Target, a cytoplasmic protein from Enterobacterales: MMRTPENVILSALGNGGRIKSFYRRAVQGPQSAKTQLADGYVLDLPGERGEVILSHVDFLSVKTKLVETEACEQAVGNTRFGGSTWVLQHESDD

Starting binder: SKEARKQIKKDLKILRIMLQVVKIQFVYLVDQLTSIITEGGSKEEKQKFKNDLADFLEAVSQAIDFRAKIIKKAKRDGLEELLQ

The site is mostly a β-strand surface. Target F22, V42, I53, V76 and F81 supply hydrophobic patches, with charged or polar R24, D39, E51 and Q74 nearby. The binder presents two helices, the first making most of the contacts, and its starting sequence is the initial working design. Every structure and binding outcome here comes from calculation, not experiment.

## Candidate 1: Q20R

Binder Q20, in the first helix, rests against target F22. With arginine there, the prediction is about unchanged. R20 keeps that contact and forms salt bridges with target D44 and E51, but it also approaches target K20, whose like charge may offset the gain.

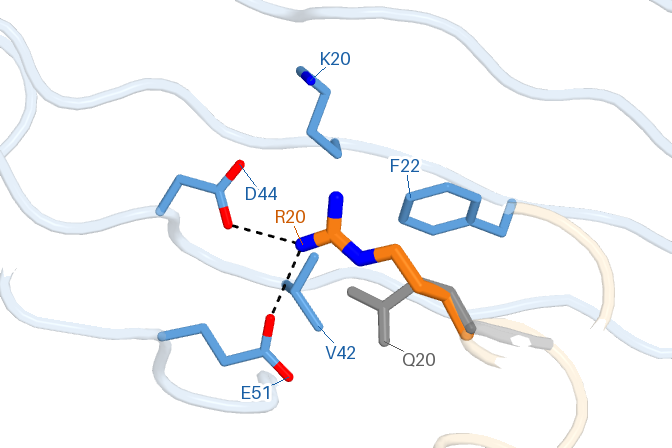
Q20R beside target K20, F22, D44 and E51, with the old side chain gray, the new one orange and target residues blue. The close-ups each come from a single predicted structure, whose polar contacts are dashed; the text goes by what most predictions agree on, which may be fewer bonds.

## Candidate 2: M18F/I24Q

In the first helix, M18 touches target V76 and F81, while I24 covers target F22, G40 and V42. The pair of replacements is strongly disfavored by the calculation, and no reliable binding mode emerges. A rigid ring at 18 or a polar amide on a hydrophobic patch could be responsible.

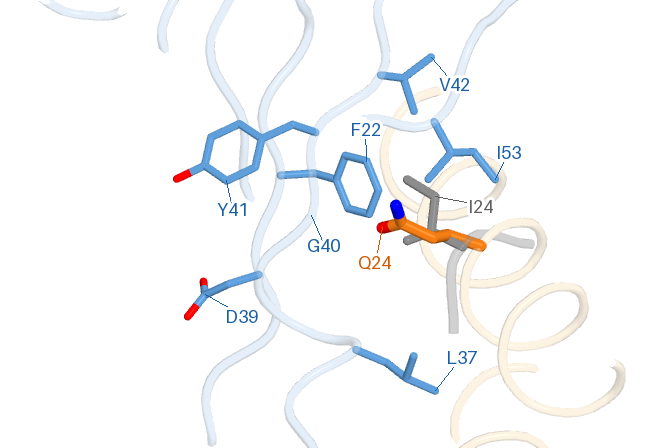
I24Q with target F22, G40, V42 and I53.

## Candidate 3: M18Q

Here M18, the binder's contact with target V76 and F81, is replaced alone. The candidate comes out roughly level. Q18 still meets F81 but loses V76, and binder I17 and V21 slip off F81. Glutamine may be tolerated because it resembles methionine in length and flexibility.

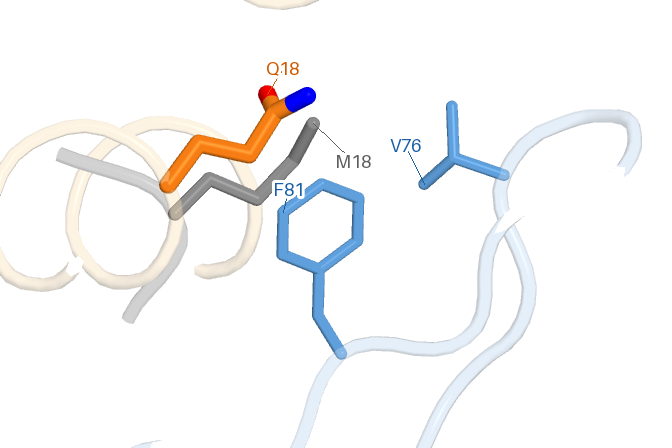
M18Q with target V76 and F81.

## Candidate 4: K10R

Binder K10, early in the first helix, only grazes target Q74. Arginine is computed to be about neutral. It forms a hydrogen bond with Q74, but an exposed bond is probably worth little, and binder I17 loses its contact with target F81.

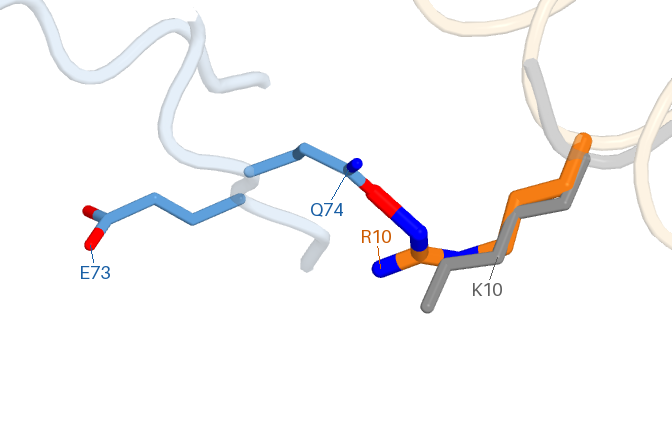
K10R near target E73 and Q74.

## Candidate 5: M18W/V21K

Binder M18 lies on target V76 and F81, and V21 sits among target F22, Y23, R24 and F81. The modelled interface deteriorates, leaving no dependable placement for the binder. Tryptophan may be too bulky, or lysine may fare badly between aromatic rings and a positive charge; the effects cannot be separated.

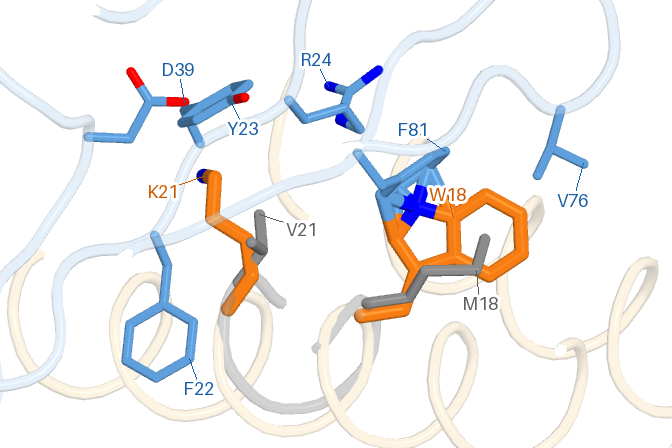
M18W/V21K with target F22, Y23, R24, V76 and F81.

## Candidate 6: E58A

Binder E58, in the second helix, forms a salt bridge with target R24. The calculation is essentially indifferent to alanine here. A58 hardly reaches R24, which suggests that the bridge is dispensable in the starting design.

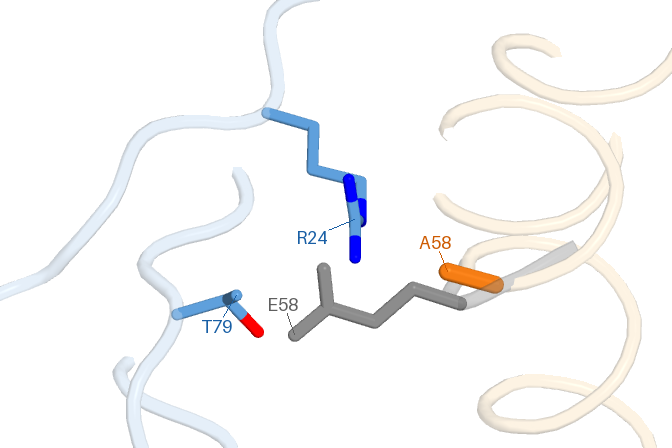
E58A near target R24 and T79.

## Candidate 7: E58R

This replacement reverses the charge of binder E58, the partner of target R24. Again the prediction barely moves. R58 puts a like charge near R24 and some first-helix packing is lost, while binder K10 gains a hydrogen bond to target Q74. These contacts do not readily explain the tolerance.

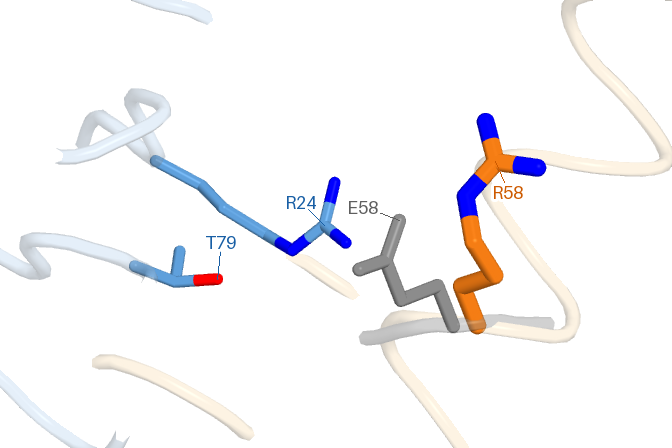
E58R near target R24 and T79.

## Candidate 8: I14M/Y28W

Toward opposite ends of the first helix, I14 touches target Q74 and Y28 touches target M1. The candidate comes out ahead in the prediction and becomes the working design. M14 spreads across target C72, E73, Q74 and F81, W28 lies against target D39, and binder F66 now meets Q74. The longer chain and broader ring probably cover more surface, though neither can be credited individually.

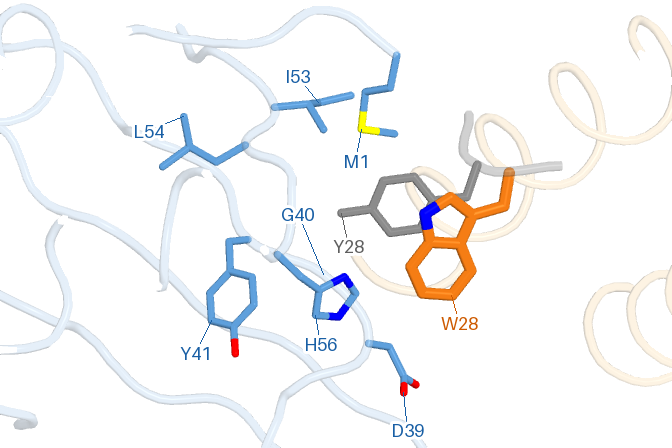
Y28W with target M1, D39, G40 and Y41.

## Candidate 9: M18V

Binder M18, still spanning target V76 and F81, becomes valine. This is computed to be very unfavorable. V18 touches only F81, and binder Q62 loses its hydrogen bond to the backbone of target V76. A short, branched side chain seems unable to provide the reach that methionine and glutamine share.

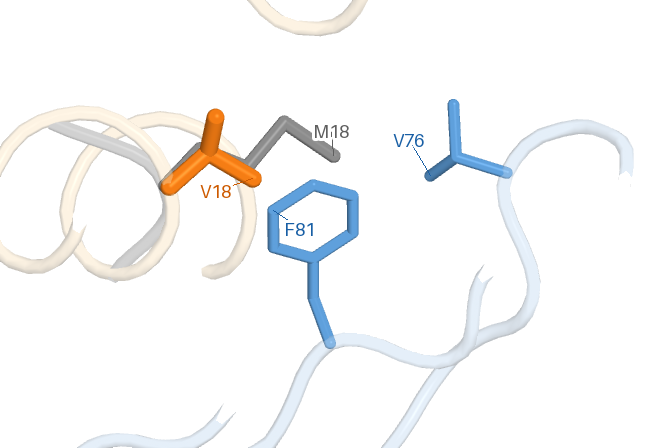
M18V with target V76 and F81.

## Candidate 10: E58K

In the working design, binder E58 both packs against target R24 and pairs with its charge. Lysine comes out behind in the prediction. K58 forms a hydrogen bond with target N78 but brings positive charge close to R24. Repulsion is plausible, yet arginine is tolerated in the starting design, so any penalty may depend on the surrounding interface.

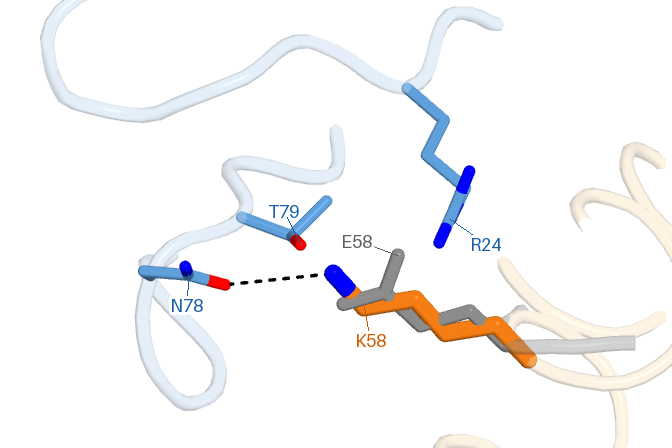
E58K with target R24, N78 and T79.

## Candidate 11: D55N

Binder D55, in the second helix, also forms a salt bridge with target R24. With asparagine the modelled interface improves, and D55N joins the working design. N55 makes little contact with R24, while binder W28 gains a hydrogen bond to the backbone of target D39. Releasing the bridge may let the binder settle differently, although the link is uncertain.

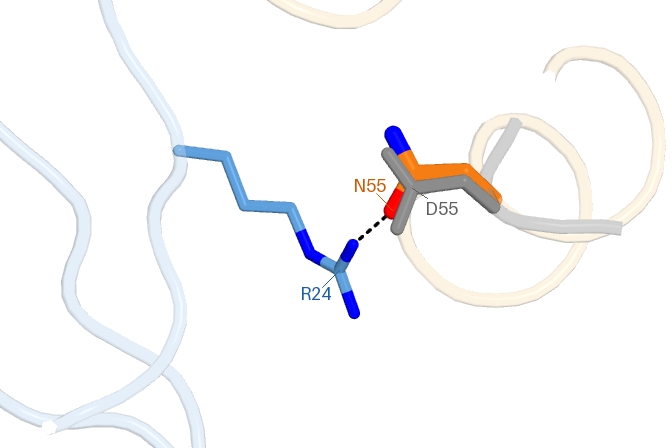
D55N beside target R24.

## Candidate 12: A59E

Binder A59 is a small second-helix residue that lies against target R24 in the starting model. Glutamate is heavily disfavored by the calculation, which finds no convincing arrangement of the complex. Despite its complementary charge, it probably needs more room than this spot offers.

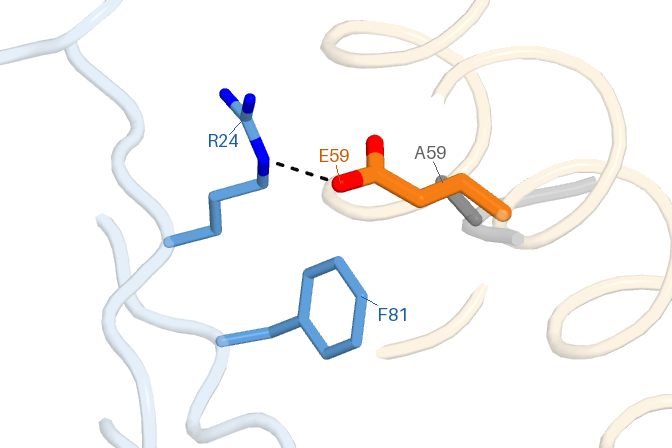
A59E with target R24 and F81.

## Candidate 13: D11L

Binder D11, in the first helix, has no consistent contact with the target. Leucine falls far behind in the prediction. L11 makes no lasting contact either, and binder W28 loses its hydrogen bond to target D39. The contacts do not account for so large a drop; an indirect effect on the binder's helices is possible.

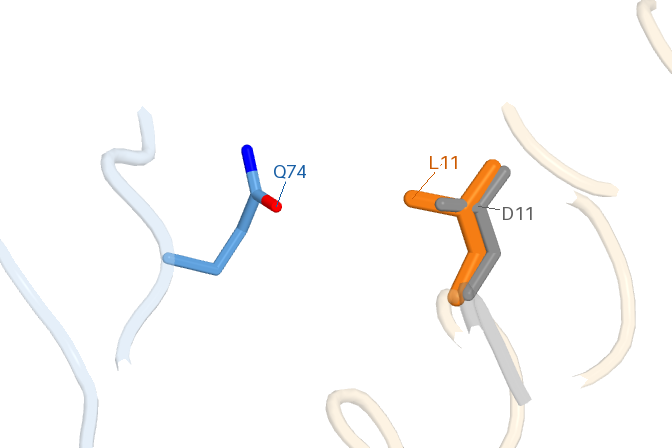
D11L near target Q74.

## Candidate 14: E58R/F66W

In the second helix, E58 pairs with target R24 and F66 rests on target Q74. The modelled interface deteriorates sharply. W66 reaches both Q74 and target V76, but R58 sets a like charge beside R24, and binder W28 loses its bond to target D39. The lysine result makes charge a suspect, though the larger ring could also shift the binder.

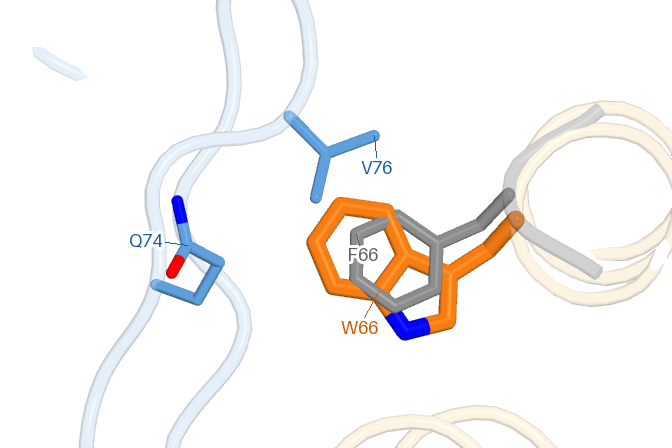
F66W with target Q74 and V76.

## Candidate 15: M18Y

Tyrosine takes the place of binder M18 against target V76 and F81. The replacement is computed to be highly unfavorable, with no trustworthy bound structure. Every candidate with an aromatic residue at 18 shares that uncertain placement, and this single replacement suggests that a ring fits poorly here.

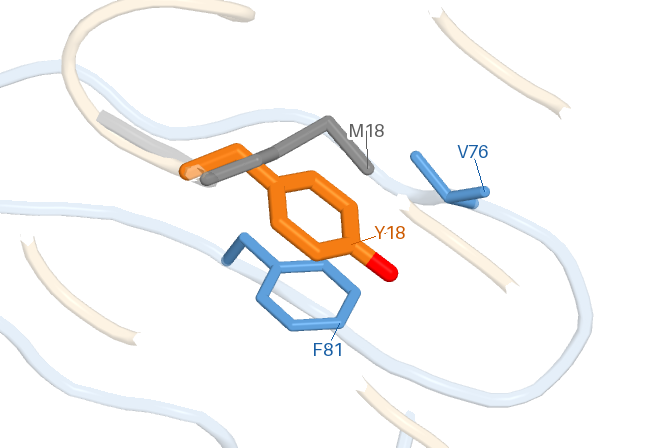
M18Y with target V76 and F81.

## Candidate 16: I24L

In the working design, binder I24 contacts target F22 and G40. Leucine is favored by the calculation and is carried forward. L24 keeps those contacts and extends to target V42 and I53. Binder Q25 also meets target D39, and binder D31 bonds to the backbone of target M1. Branching farther from the backbone likely fits this hydrophobic patch better.

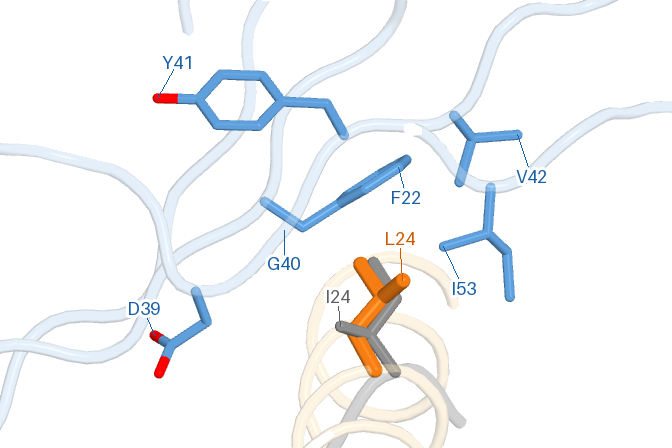
I24L with target F22, G40, V42 and I53.

## Candidate 17: M14K

Binder M14 lies across target E73, Q74 and F81. Lysine comes out well behind in the prediction, and the binder has no clear docking position. The two side chains are similar in length, so the likely problem is a charged tip against F81, even with acidic E73 nearby.

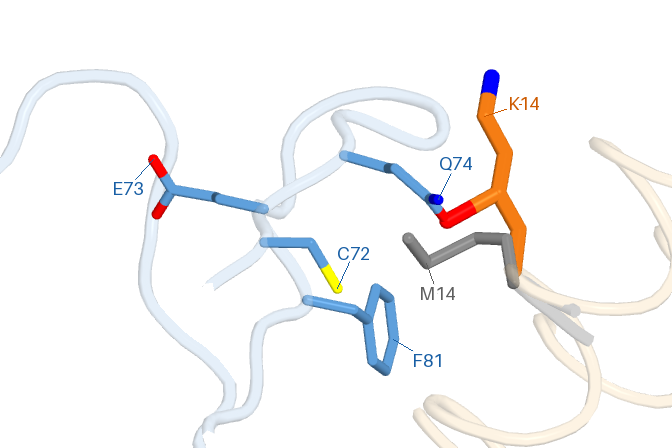
M14K with target C72, E73, Q74 and F81.

## Candidate 18: Q62N

Binder Q62, in the second helix, forms hydrogen bonds with target R24, T79 and the V76 backbone, and packs against V76 and F81. Asparagine is disfavored by the calculation. N62 retains R24 and F81 but loses T79 and V76, probably because the shorter side chain cannot span the whole group.

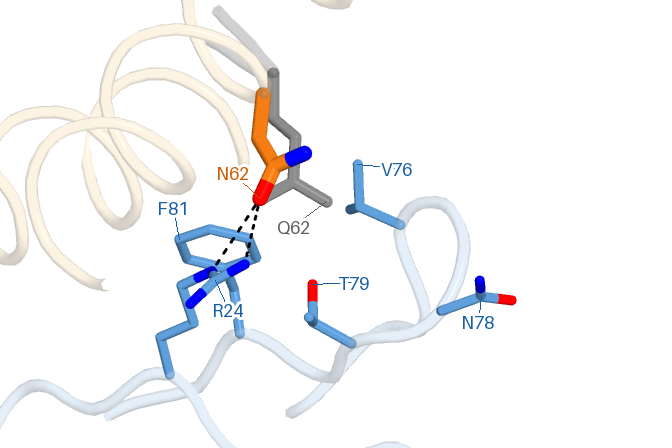
Q62N with target R24, V76, T79 and F81.

## The resulting design

The best design overall is candidate 16, which carries I14M/I24L/Y28W/D55N. Its predicted interface is confidently modelled and far better than that of the starting binder.

Final sequence: SKEARKQIKKDLKMLRIMLQVVKLQFVWLVDQLTSIITEGGSKEEKQKFKNDLANFLEAVSQAIDFRAKIIKKAKRDGLEELLQ

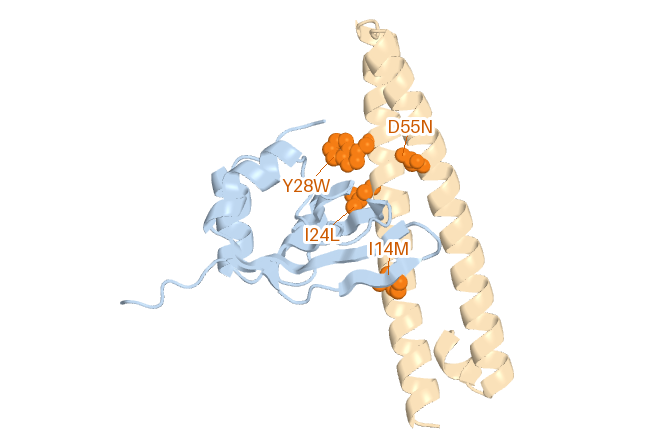
The final complex, with the target pale blue, the binder pale orange and side chains that differ from the start as orange spheres.

## What the target wants

The predictions favor a largely hydrophobic first-helix face over target F22 and F81. Binder position 14 suits a long, uncharged side chain such as methionine. Position 18 needs unbranched reach, with methionine retained and glutamine tolerated in the starting design. I17 and V21 pack against target F22, and leucine at 24 extends the contact to target V42 and I53. Tryptophan at 28 meets target M1, D39 and S55, though its benefit is only seen together with M14.

On the second helix, the predictions favor full-length glutamine at 62 for its hydrogen bonds, alanine at 59, and neutral asparagine over aspartate at 55. Glutamate is the safer choice at 58 in the improved designs.

The calculations argue against rings or valine at 18, lysine at 14 or 58, glutamate at 59 and leucine at 11. Added salt bridges or exposed hydrogen bonds, as with arginine at 20 or 10, bring no clear predicted gain, so close side-chain fit appears to be the better guide on this target.